# Designing a minibinder for a Streptomyces carrier domain

A serine at the start of a helix, next to an exposed phenylalanine, is the landmark of this binding site. The target is a carrier domain-containing protein from Streptomyces, and the sequence used here may be just one domain of it.

Target sequence: MTAGPRAGELTEPYERRIAEIWTAALGVPVTTAGHDFFAGGGDSFQAALATAQVRREWGLEITVQLLIDHPVVGDFADRVAQFVEEQ

The starting design, an 81-residue minibinder: MTPEERLEYLQAVERFILLNQILARRFIREARREMREHPGDEGRQRRLRRRIRRLEFAQIILADALAGAREAIAEAREAVA

Folding the sequences together gives this model.
């Protein structure tokens, strides 16, 4: 295991786009892969908005549980990327 | 976005939250059934208790999200009227 760009920078296409979606939902910038949705001040309605937009963006059958279980943007983006690539 | 389009969008978000609530309730029932079916399996019992706790936490989050969506819908309906 290595401390890669995911720990600090938004370097992958999914990370960058999901960070934009989270920024829009939260109203504050998501600029690092380590940003935690809830610890960073996100609330439940914003979580539903962000998840619904991710679902529409990539045509995924995901639920808010995915964001609850993976509240760090890099981790969430990894899971979204896996879902997109498997469909 | 027109006020009518915003209302329709928020109603779709409300339906999404309601679906998430239905699924969480179903998964809790299924987890509880599995626990009853394997009473001596301590590893399975611990795993299923953790799953239920996570689902119950999600129910709290979803109930709060639903209240927020309904407040936003009420405001959006006023903008249409």
């Amino acid at each position: 295991m290595t401390a890669g760009p995911r720990a600090g920078e938004l370097t992958e296409p999914y990370e960058r786009r999901i960070a934009e979606i989270w920024t829009a939902a939260l109203g504050v910038p998501v600029t690092t892969a380590g940003h935690d949705f809830f610890a960073g001040g996100g609330d439940s309605f914003q979580a539903a908005l962000a998840t619904a937009q991710v679902r529409r963006e990539w045509g995924l059958e995901i639920t808010v549980q995915l964001l609850i279980d993976h509240p760090v943007v890099g981790d969430f983006a990894d899971r979204v990327a896996q879902f997109v690539e498997e469909q | 976005m027109t006020p009518e389009e915003r209302l329709e969008y928020l109603q779709a978000v409300e339906r999404f939250i309601l679906l998430n609530q239905i699924l969480a309730r179903r998964f809790i029932r299924e987890a509880r059934r599995e626990m009853r079916e394997h009473p001596g399996d301590e590893g399975r019992q611990r795993r299923l208790r953790r799953r239920i706790r996570r689902l119950e936490f999600a129910q709290i989050i979803l109930a709060d999200a639903l209240a927020g969506a309904r407040e936003a819908i009420a405001e959006a309906r006023e903008a249409v009227a």

That serine is target S44, and the binder meets the surface around it with two helices. All structures here are computed, and the effect of each replacement is inferred from a prediction model's assessment of the interface, with nothing measured. Each candidate is made from the best design so far, called the working design, and compared with it.

## Polar contacts and the aromatic center

Binder D64, on helix 2, rests against target S44 and forms a hydrogen bond with it. What does D64L do?

The modelled interaction gets much weaker, and the binder can no longer be placed reliably. Leucine is close to aspartate in size, but its side chain cannot accept a hydrogen bond, so the serine hydroxyl probably needs a polar partner here. D64 stays.

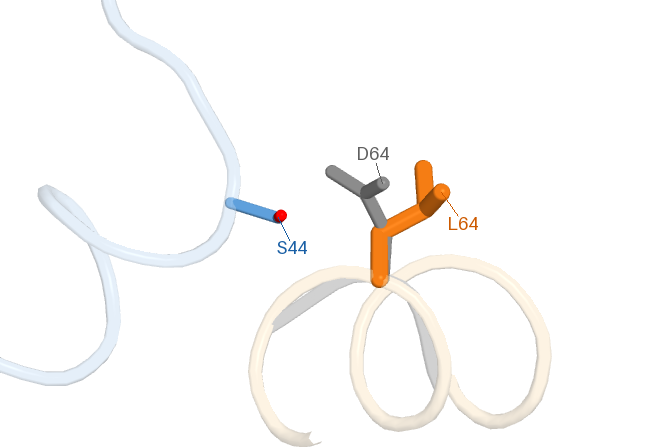
D64L laid onto the earlier pose, with the old side chain in gray, the new one in orange and target S44 in blue. Each close-up shows one of several predicted models, with close polar atoms joined by dashes; only those that persist from model to model count as bonds in the text.

On the same helix, binder R54 forms a salt bridge with target D69. How does R54N compare?

It greatly weakens the predicted interaction and leaves the binding geometry uncertain. Asparagine is polar but short and neutral, which suggests that the position depends on arginine's charge, its reach, or both. R54 is retained.

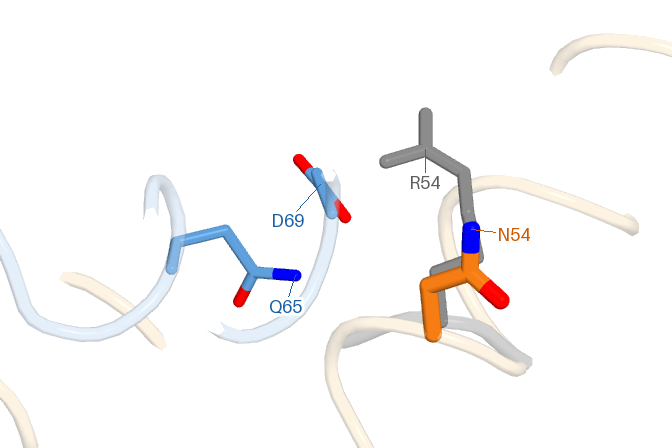
R54N beside target Q65 and D69.

Binder F16, on helix 1, sits among target T51, A52, R55, T63 and V64. What follows when F16Y adds a hydroxyl to the ring?

The modelled strength hardly moves, and the working design keeps F16. Tyrosine still meets target T51, A52 and R55, and it hydrogen-bonds to the backbone of I62, but it gives up the packing against T63 and V64. The gain and the loss may roughly cancel.

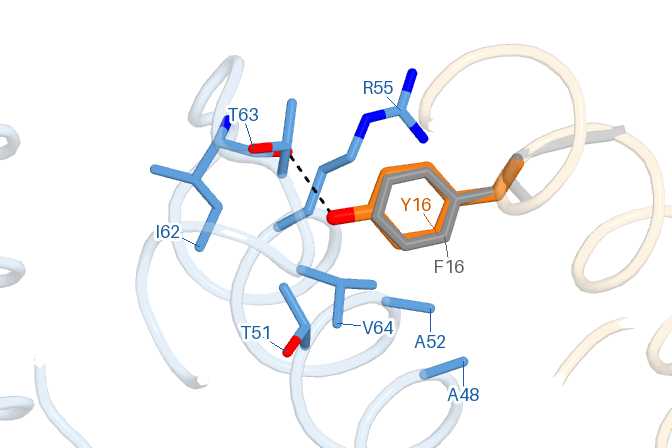
F16Y among target A48, T51, A52, R55, I62, T63 and V64.

Binder N20 lies against target T63 and hydrogen-bonds to the backbone of V64, while binder R54 pairs with target D69. What is the effect of N20I + R54M?

A far weaker interaction is predicted, with no dependable arrangement of the two chains, and the candidate is dropped. Neither hydrophobic side chain can make the polar contact of the one it replaces. Since losing R54 alone is already costly, the separate effect of N20I is unknown.

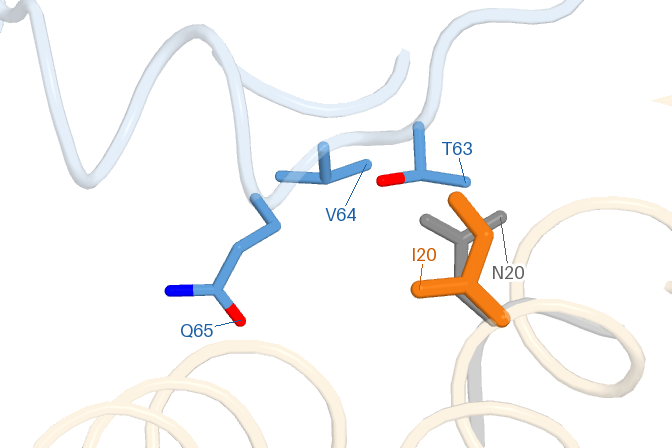
N20I laid onto the earlier pose, near target T63, V64 and Q65.

Binder D64 and A65 both touch target S44 and hydrogen-bond to it, A65 through its backbone. What happens with D64L + A65E?

The computed interaction weakens sharply and the binder's position becomes unclear, so neither replacement is kept. D64L could explain this by itself. Glutamate may also crowd the spot where alanine approaches the target, but the pair cannot establish that.

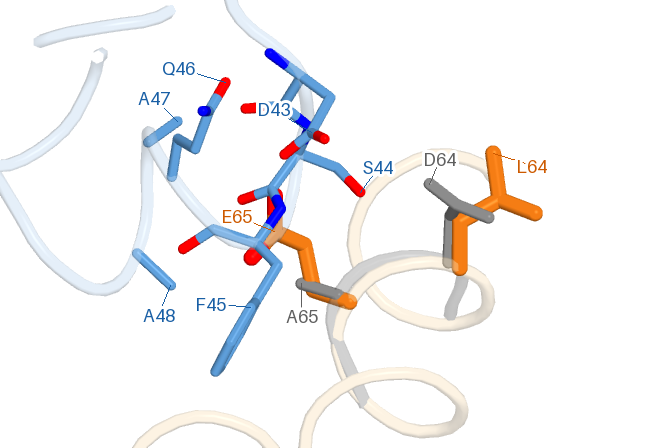
D64L + A65E laid onto the earlier pose, with target D43, S44, F45, Q46, A47 and A48.

## Around target F45 and A48

Binder L10, on helix 1, only grazes target F45. How does the design respond to L10T?

The modelled interaction becomes much weaker, and L10 stays. Threonine makes no consistent contact with the target, and neighboring binder Y9 loses its contact with target R56. Such small contact changes do not fully explain the result. Threonine branches at its beta carbon and favors helices less than leucine does, so it may disturb this part of helix 1.

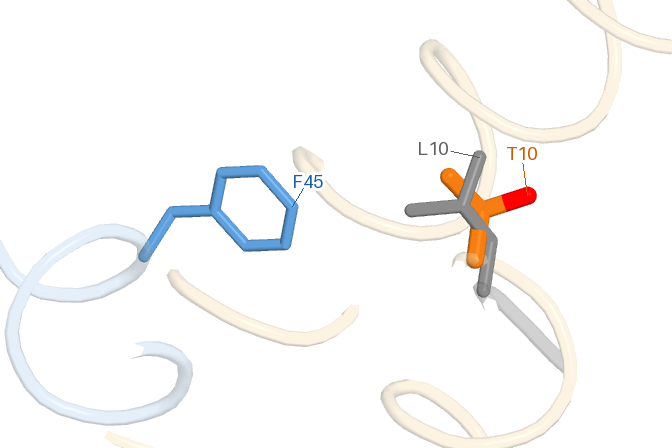
L10T near target F45.

With binder L10 at the edge of target F45 and binder R54 bridging to target D69, what comes of L10I + R54I?

Predicted strength falls steeply, no trustworthy complex emerges, and the pair is set aside. Removal of the salt bridge is a likely cause, consistent with the other replacements of R54. Whether position 10 tolerates isoleucine remains open.

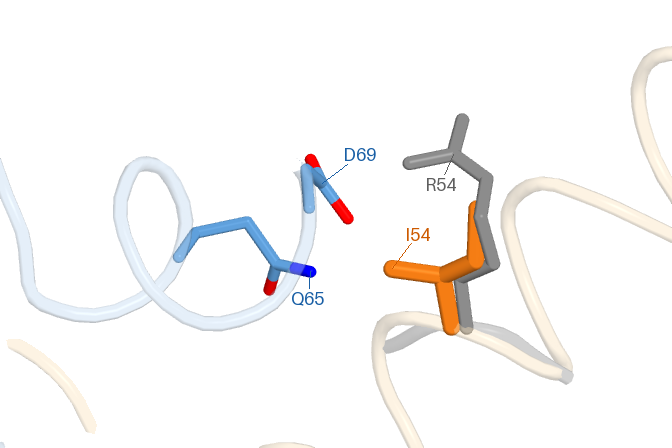
R54I laid onto the earlier pose, beside target Q65 and D69.

Binder I17 packs against the methyl group of target A48. What does I17R bring?

It brings a much weaker modelled interaction, without a well-defined binding mode. Arginine probably pushes a long, charged side chain into a close nonpolar contact, where it would lose water with little compensation. The working design keeps I17.

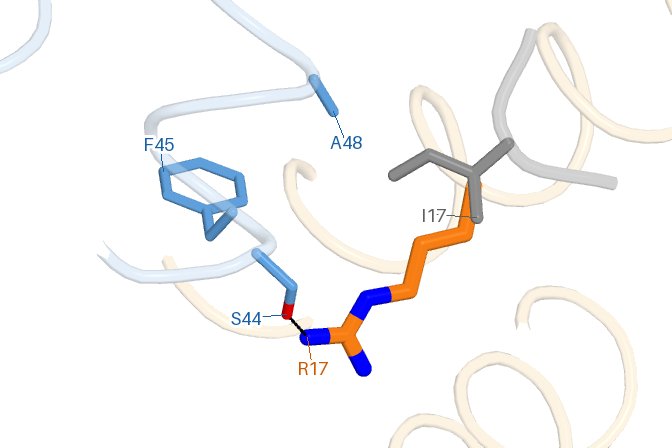
I17R with target S44, F45 and A48.

## The patches around target I68 and R56

Binder A58, on helix 2, lies just within reach of target Q65 and I68. How does A58Q fare?

The modelled interaction gets much stronger, and this candidate becomes the working design. Glutamine packs against target Q65 and I68 and adds a hydrogen bond to T63. The longer side chain appears to fill space that alanine leaves empty, although this candidate alone cannot separate the value of packing from that of the bond.

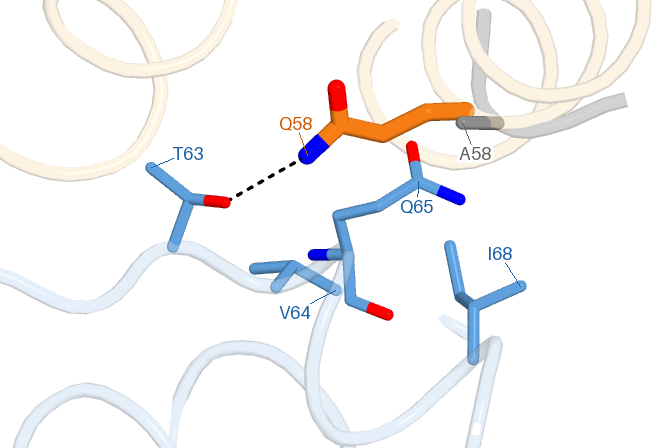
A58Q among target T63, V64, Q65 and I68.

Binder A12 has no regular contact with the target, and binder F57 leans on target I68. What results from A12E + F57Y?

The predicted interaction strengthens, and both replacements are carried forward. E12 forms a salt bridge with target R56, while Y57 keeps the contact with I68. The hydrogen bonds from binder Q58 to target T63 and from the binder A65 backbone to target S44 disappear. The new charge pair plausibly outweighs these losses, but the gain cannot be assigned to either replacement alone.

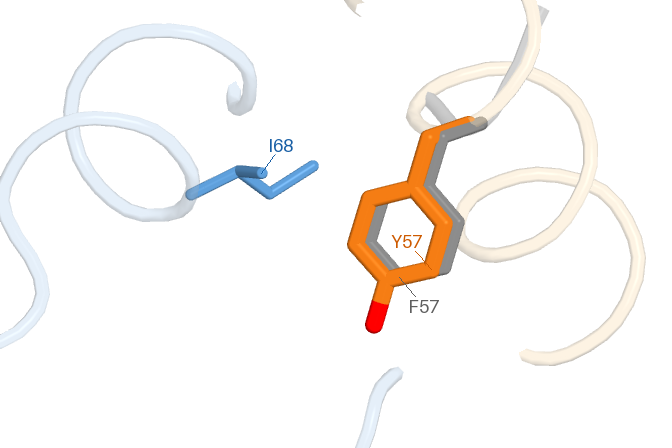
F57Y beside target I68.

Binder Q58 now rests on target Q65 and I68 without its hydrogen bond. What does Q58H change?

It makes the computed interaction weaker, so Q58 remains. Histidine keeps the same packing partners and hydrogen-bonds to target D69, and the backbone bond from binder A65 to target S44 returns. However, binder E12 loses its salt bridge with target R56. The rigid ring may shift the binder enough that a local gain costs more elsewhere.

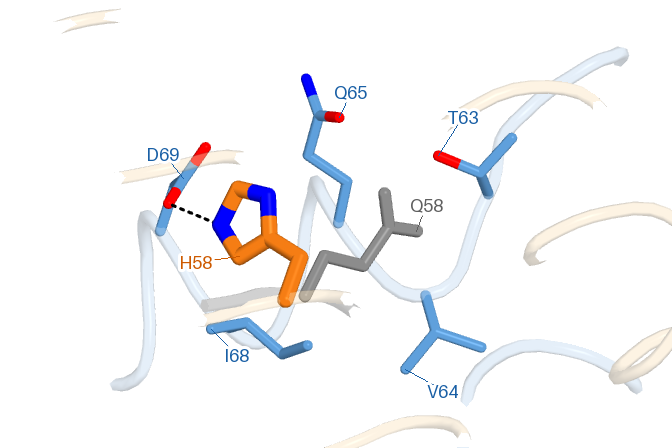
Q58H with target T63, V64, Q65, I68 and D69.

Binder E12 pairs with target R56, and binder F16 nestles among target T51, A52, R55, T63 and V64. Where does E12S + F16S leave the design?

Its modelled interaction is far weaker, with no convincing placement on the target, and the candidate is discarded. Serine supplies neither glutamate's charge nor phenylalanine's broad surface. Emptying the aromatic site seems the larger problem, since the starting design manages without E12, but the two effects are not separated here.

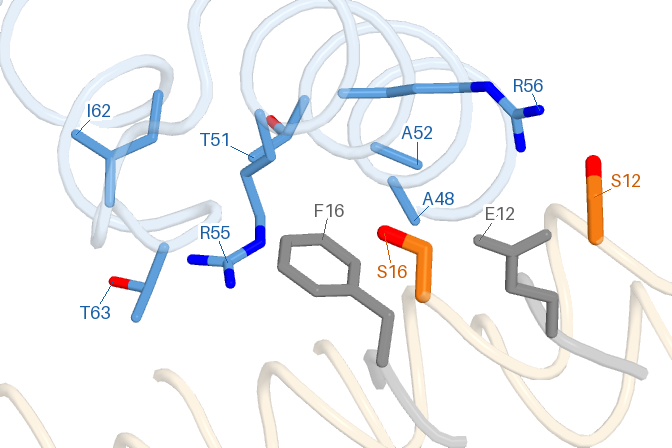
E12S + F16S with target A48, T51, A52, R55, R56, I62 and T63.

In the working design, binder Y9 lies against target L49. What is the outcome of Y9W?

A stronger interaction is predicted, and W9 joins the working design. Tryptophan trades L49 for target A52, Q53 and R56. Its larger ring system probably covers more of this target helix, including the nonpolar stems of the glutamine and arginine side chains.

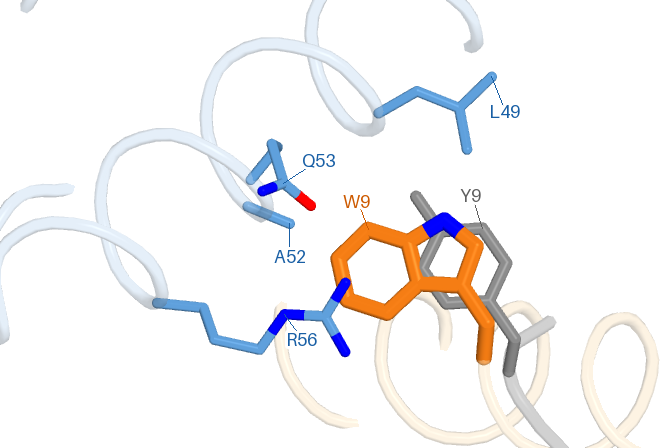
Y9W along target L49, A52, Q53 and R56.

## Binder helix 2 across target S44 and Q65

Binder A65 sits directly against target S44. What happens on making A65Q?

The modelled interaction weakens drastically, and the binder has no clear resting place. The same replacement helps at position 58, but there alanine only just reaches the target. Here it is already in close contact, so glutamine likely has no room. A65 is kept.

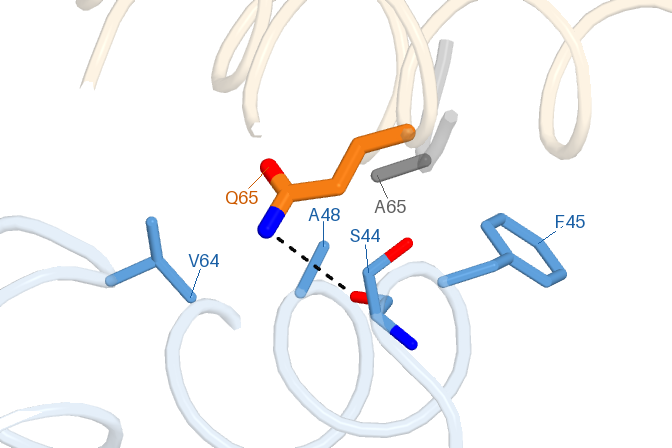
A65Q near target S44, F45, A48 and V64.

Binder Q58 packs against target Q65 and I68, and in the current model it again hydrogen-bonds to T63. How does Q58M compare?

Predicted strength is about the same, and Q58 stays. Methionine preserves the packing against Q65 and I68 without the hydrogen bond. Taken with alanine and histidine, this suggests that a long, flexible side chain matters more here than a particular polar contact.

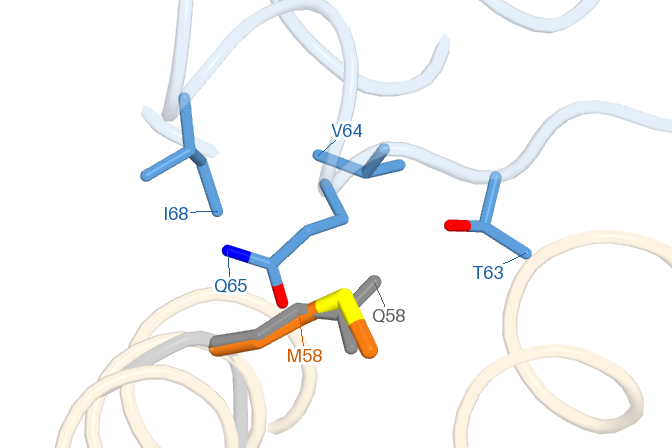
Q58M among target T63, V64, Q65 and I68.

Binder D64 still touches target S44 and hydrogen-bonds to it. What does lengthening it through D64E do?

The computed interaction is essentially unchanged, so the working design retains D64. Glutamate loses the packing contact but maintains the hydrogen bond to S44. Set beside D64L, this points to the hydrogen-bonding carboxylate as the useful feature, with some freedom in length.

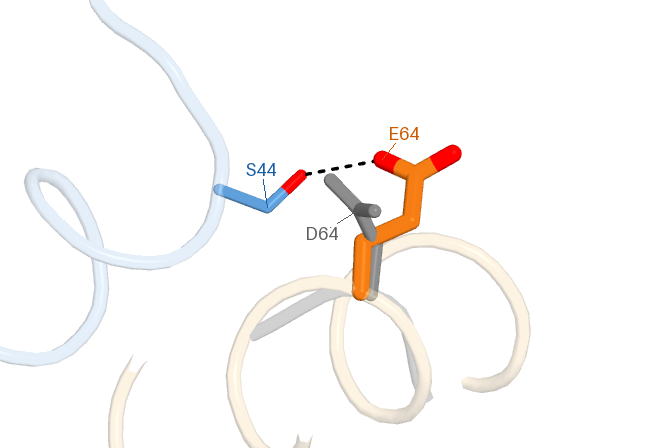
D64E beside target S44.

## The surface at target F45 and L49

Binder V13, on helix 1, now fits against target A48 and L49. How does V13Y turn out?

The interaction is modelled as much weaker, and the orientation of the binder is unresolved. Unlike position 9, this spot probably lies too close to the target helix to hold a large aromatic ring. V13 remains.

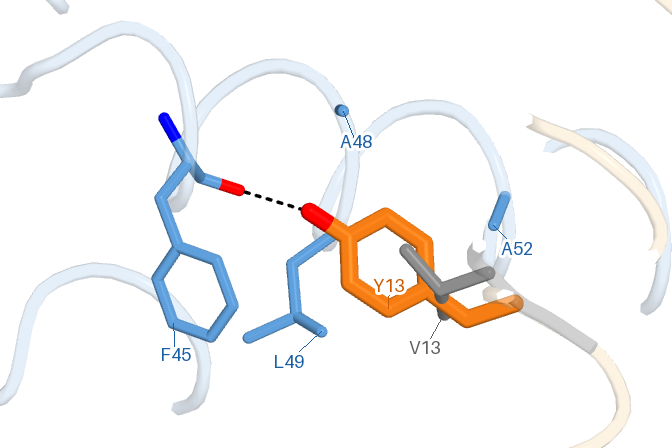
V13Y with target F45, A48, L49 and A52.

Binder A69, on helix 2, touches target F45. What follows from A69W?

A large drop in predicted strength follows, with no reliable bound structure, and A69 stays. Aromatic rings can pack well together, but the small alanine likely leaves the space that F45 occupies, and tryptophan would compete for it.

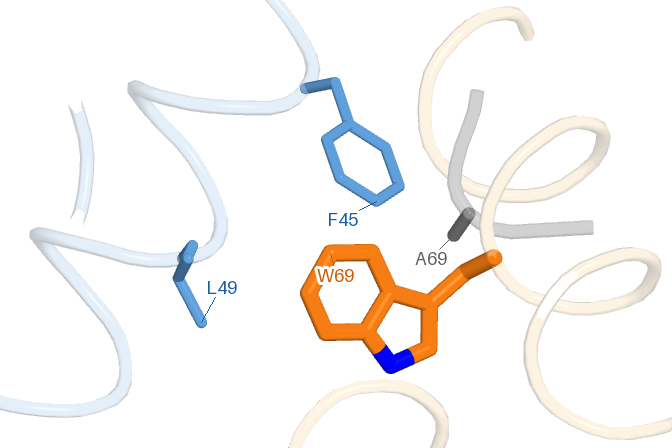
A69W near target F45 and L49.

## What this target wants from a binder

The best design overall is the Y9W candidate, which carries Y9W + A12E + F57Y + A58Q relative to the start. Its modelled interaction is much stronger than that of the starting design, and its interface is predicted with confidence.

Final sequence: MTPEERLEWLQEVERFILLNQILARRFIREARREMREHPGDEGRQRRLRRRIRRLEYQQIILADALAGAREAIAEAREAVA

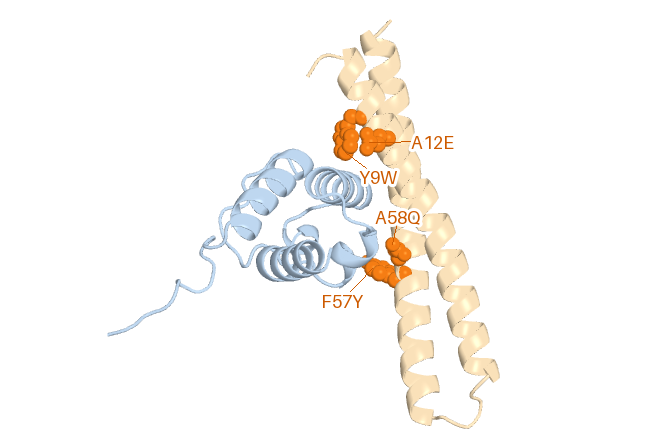
The final complex, with the target in pale blue, the binder in pale orange and the side chains that differ from the start as orange spheres.

On binder helix 1, the predictions favor tryptophan at position 9 over target A52, Q53 and R56, and phenylalanine or tyrosine at 16 beside target T51, A52 and R55. Aliphatic L10, V13 and I17 suit the nonpolar strip of target F45, A48 and L49. Binder E12 pairs with target R56 and binder N20 bonds to the target V64 backbone, though neither is tested alone.

On binder helix 2, they favor arginine at 54 opposite target D69, a flexible glutamine or methionine at 58 against target Q65 and I68, and aspartate or glutamate at 64 for target S44. An aromatic ring at 57 covers target I68, and alanines at 65 and 69 appear to let the helix lie close to target S44 and F45.

The predictions argue against removing the polar partners of target S44 and D69. On the binder they also disfavor threonine at 10, arginine at 17, histidine at 58 and bulky side chains at 13, 65 or 69. Added size is favored where there seems to be space to fill, as at binder positions 9 and 58.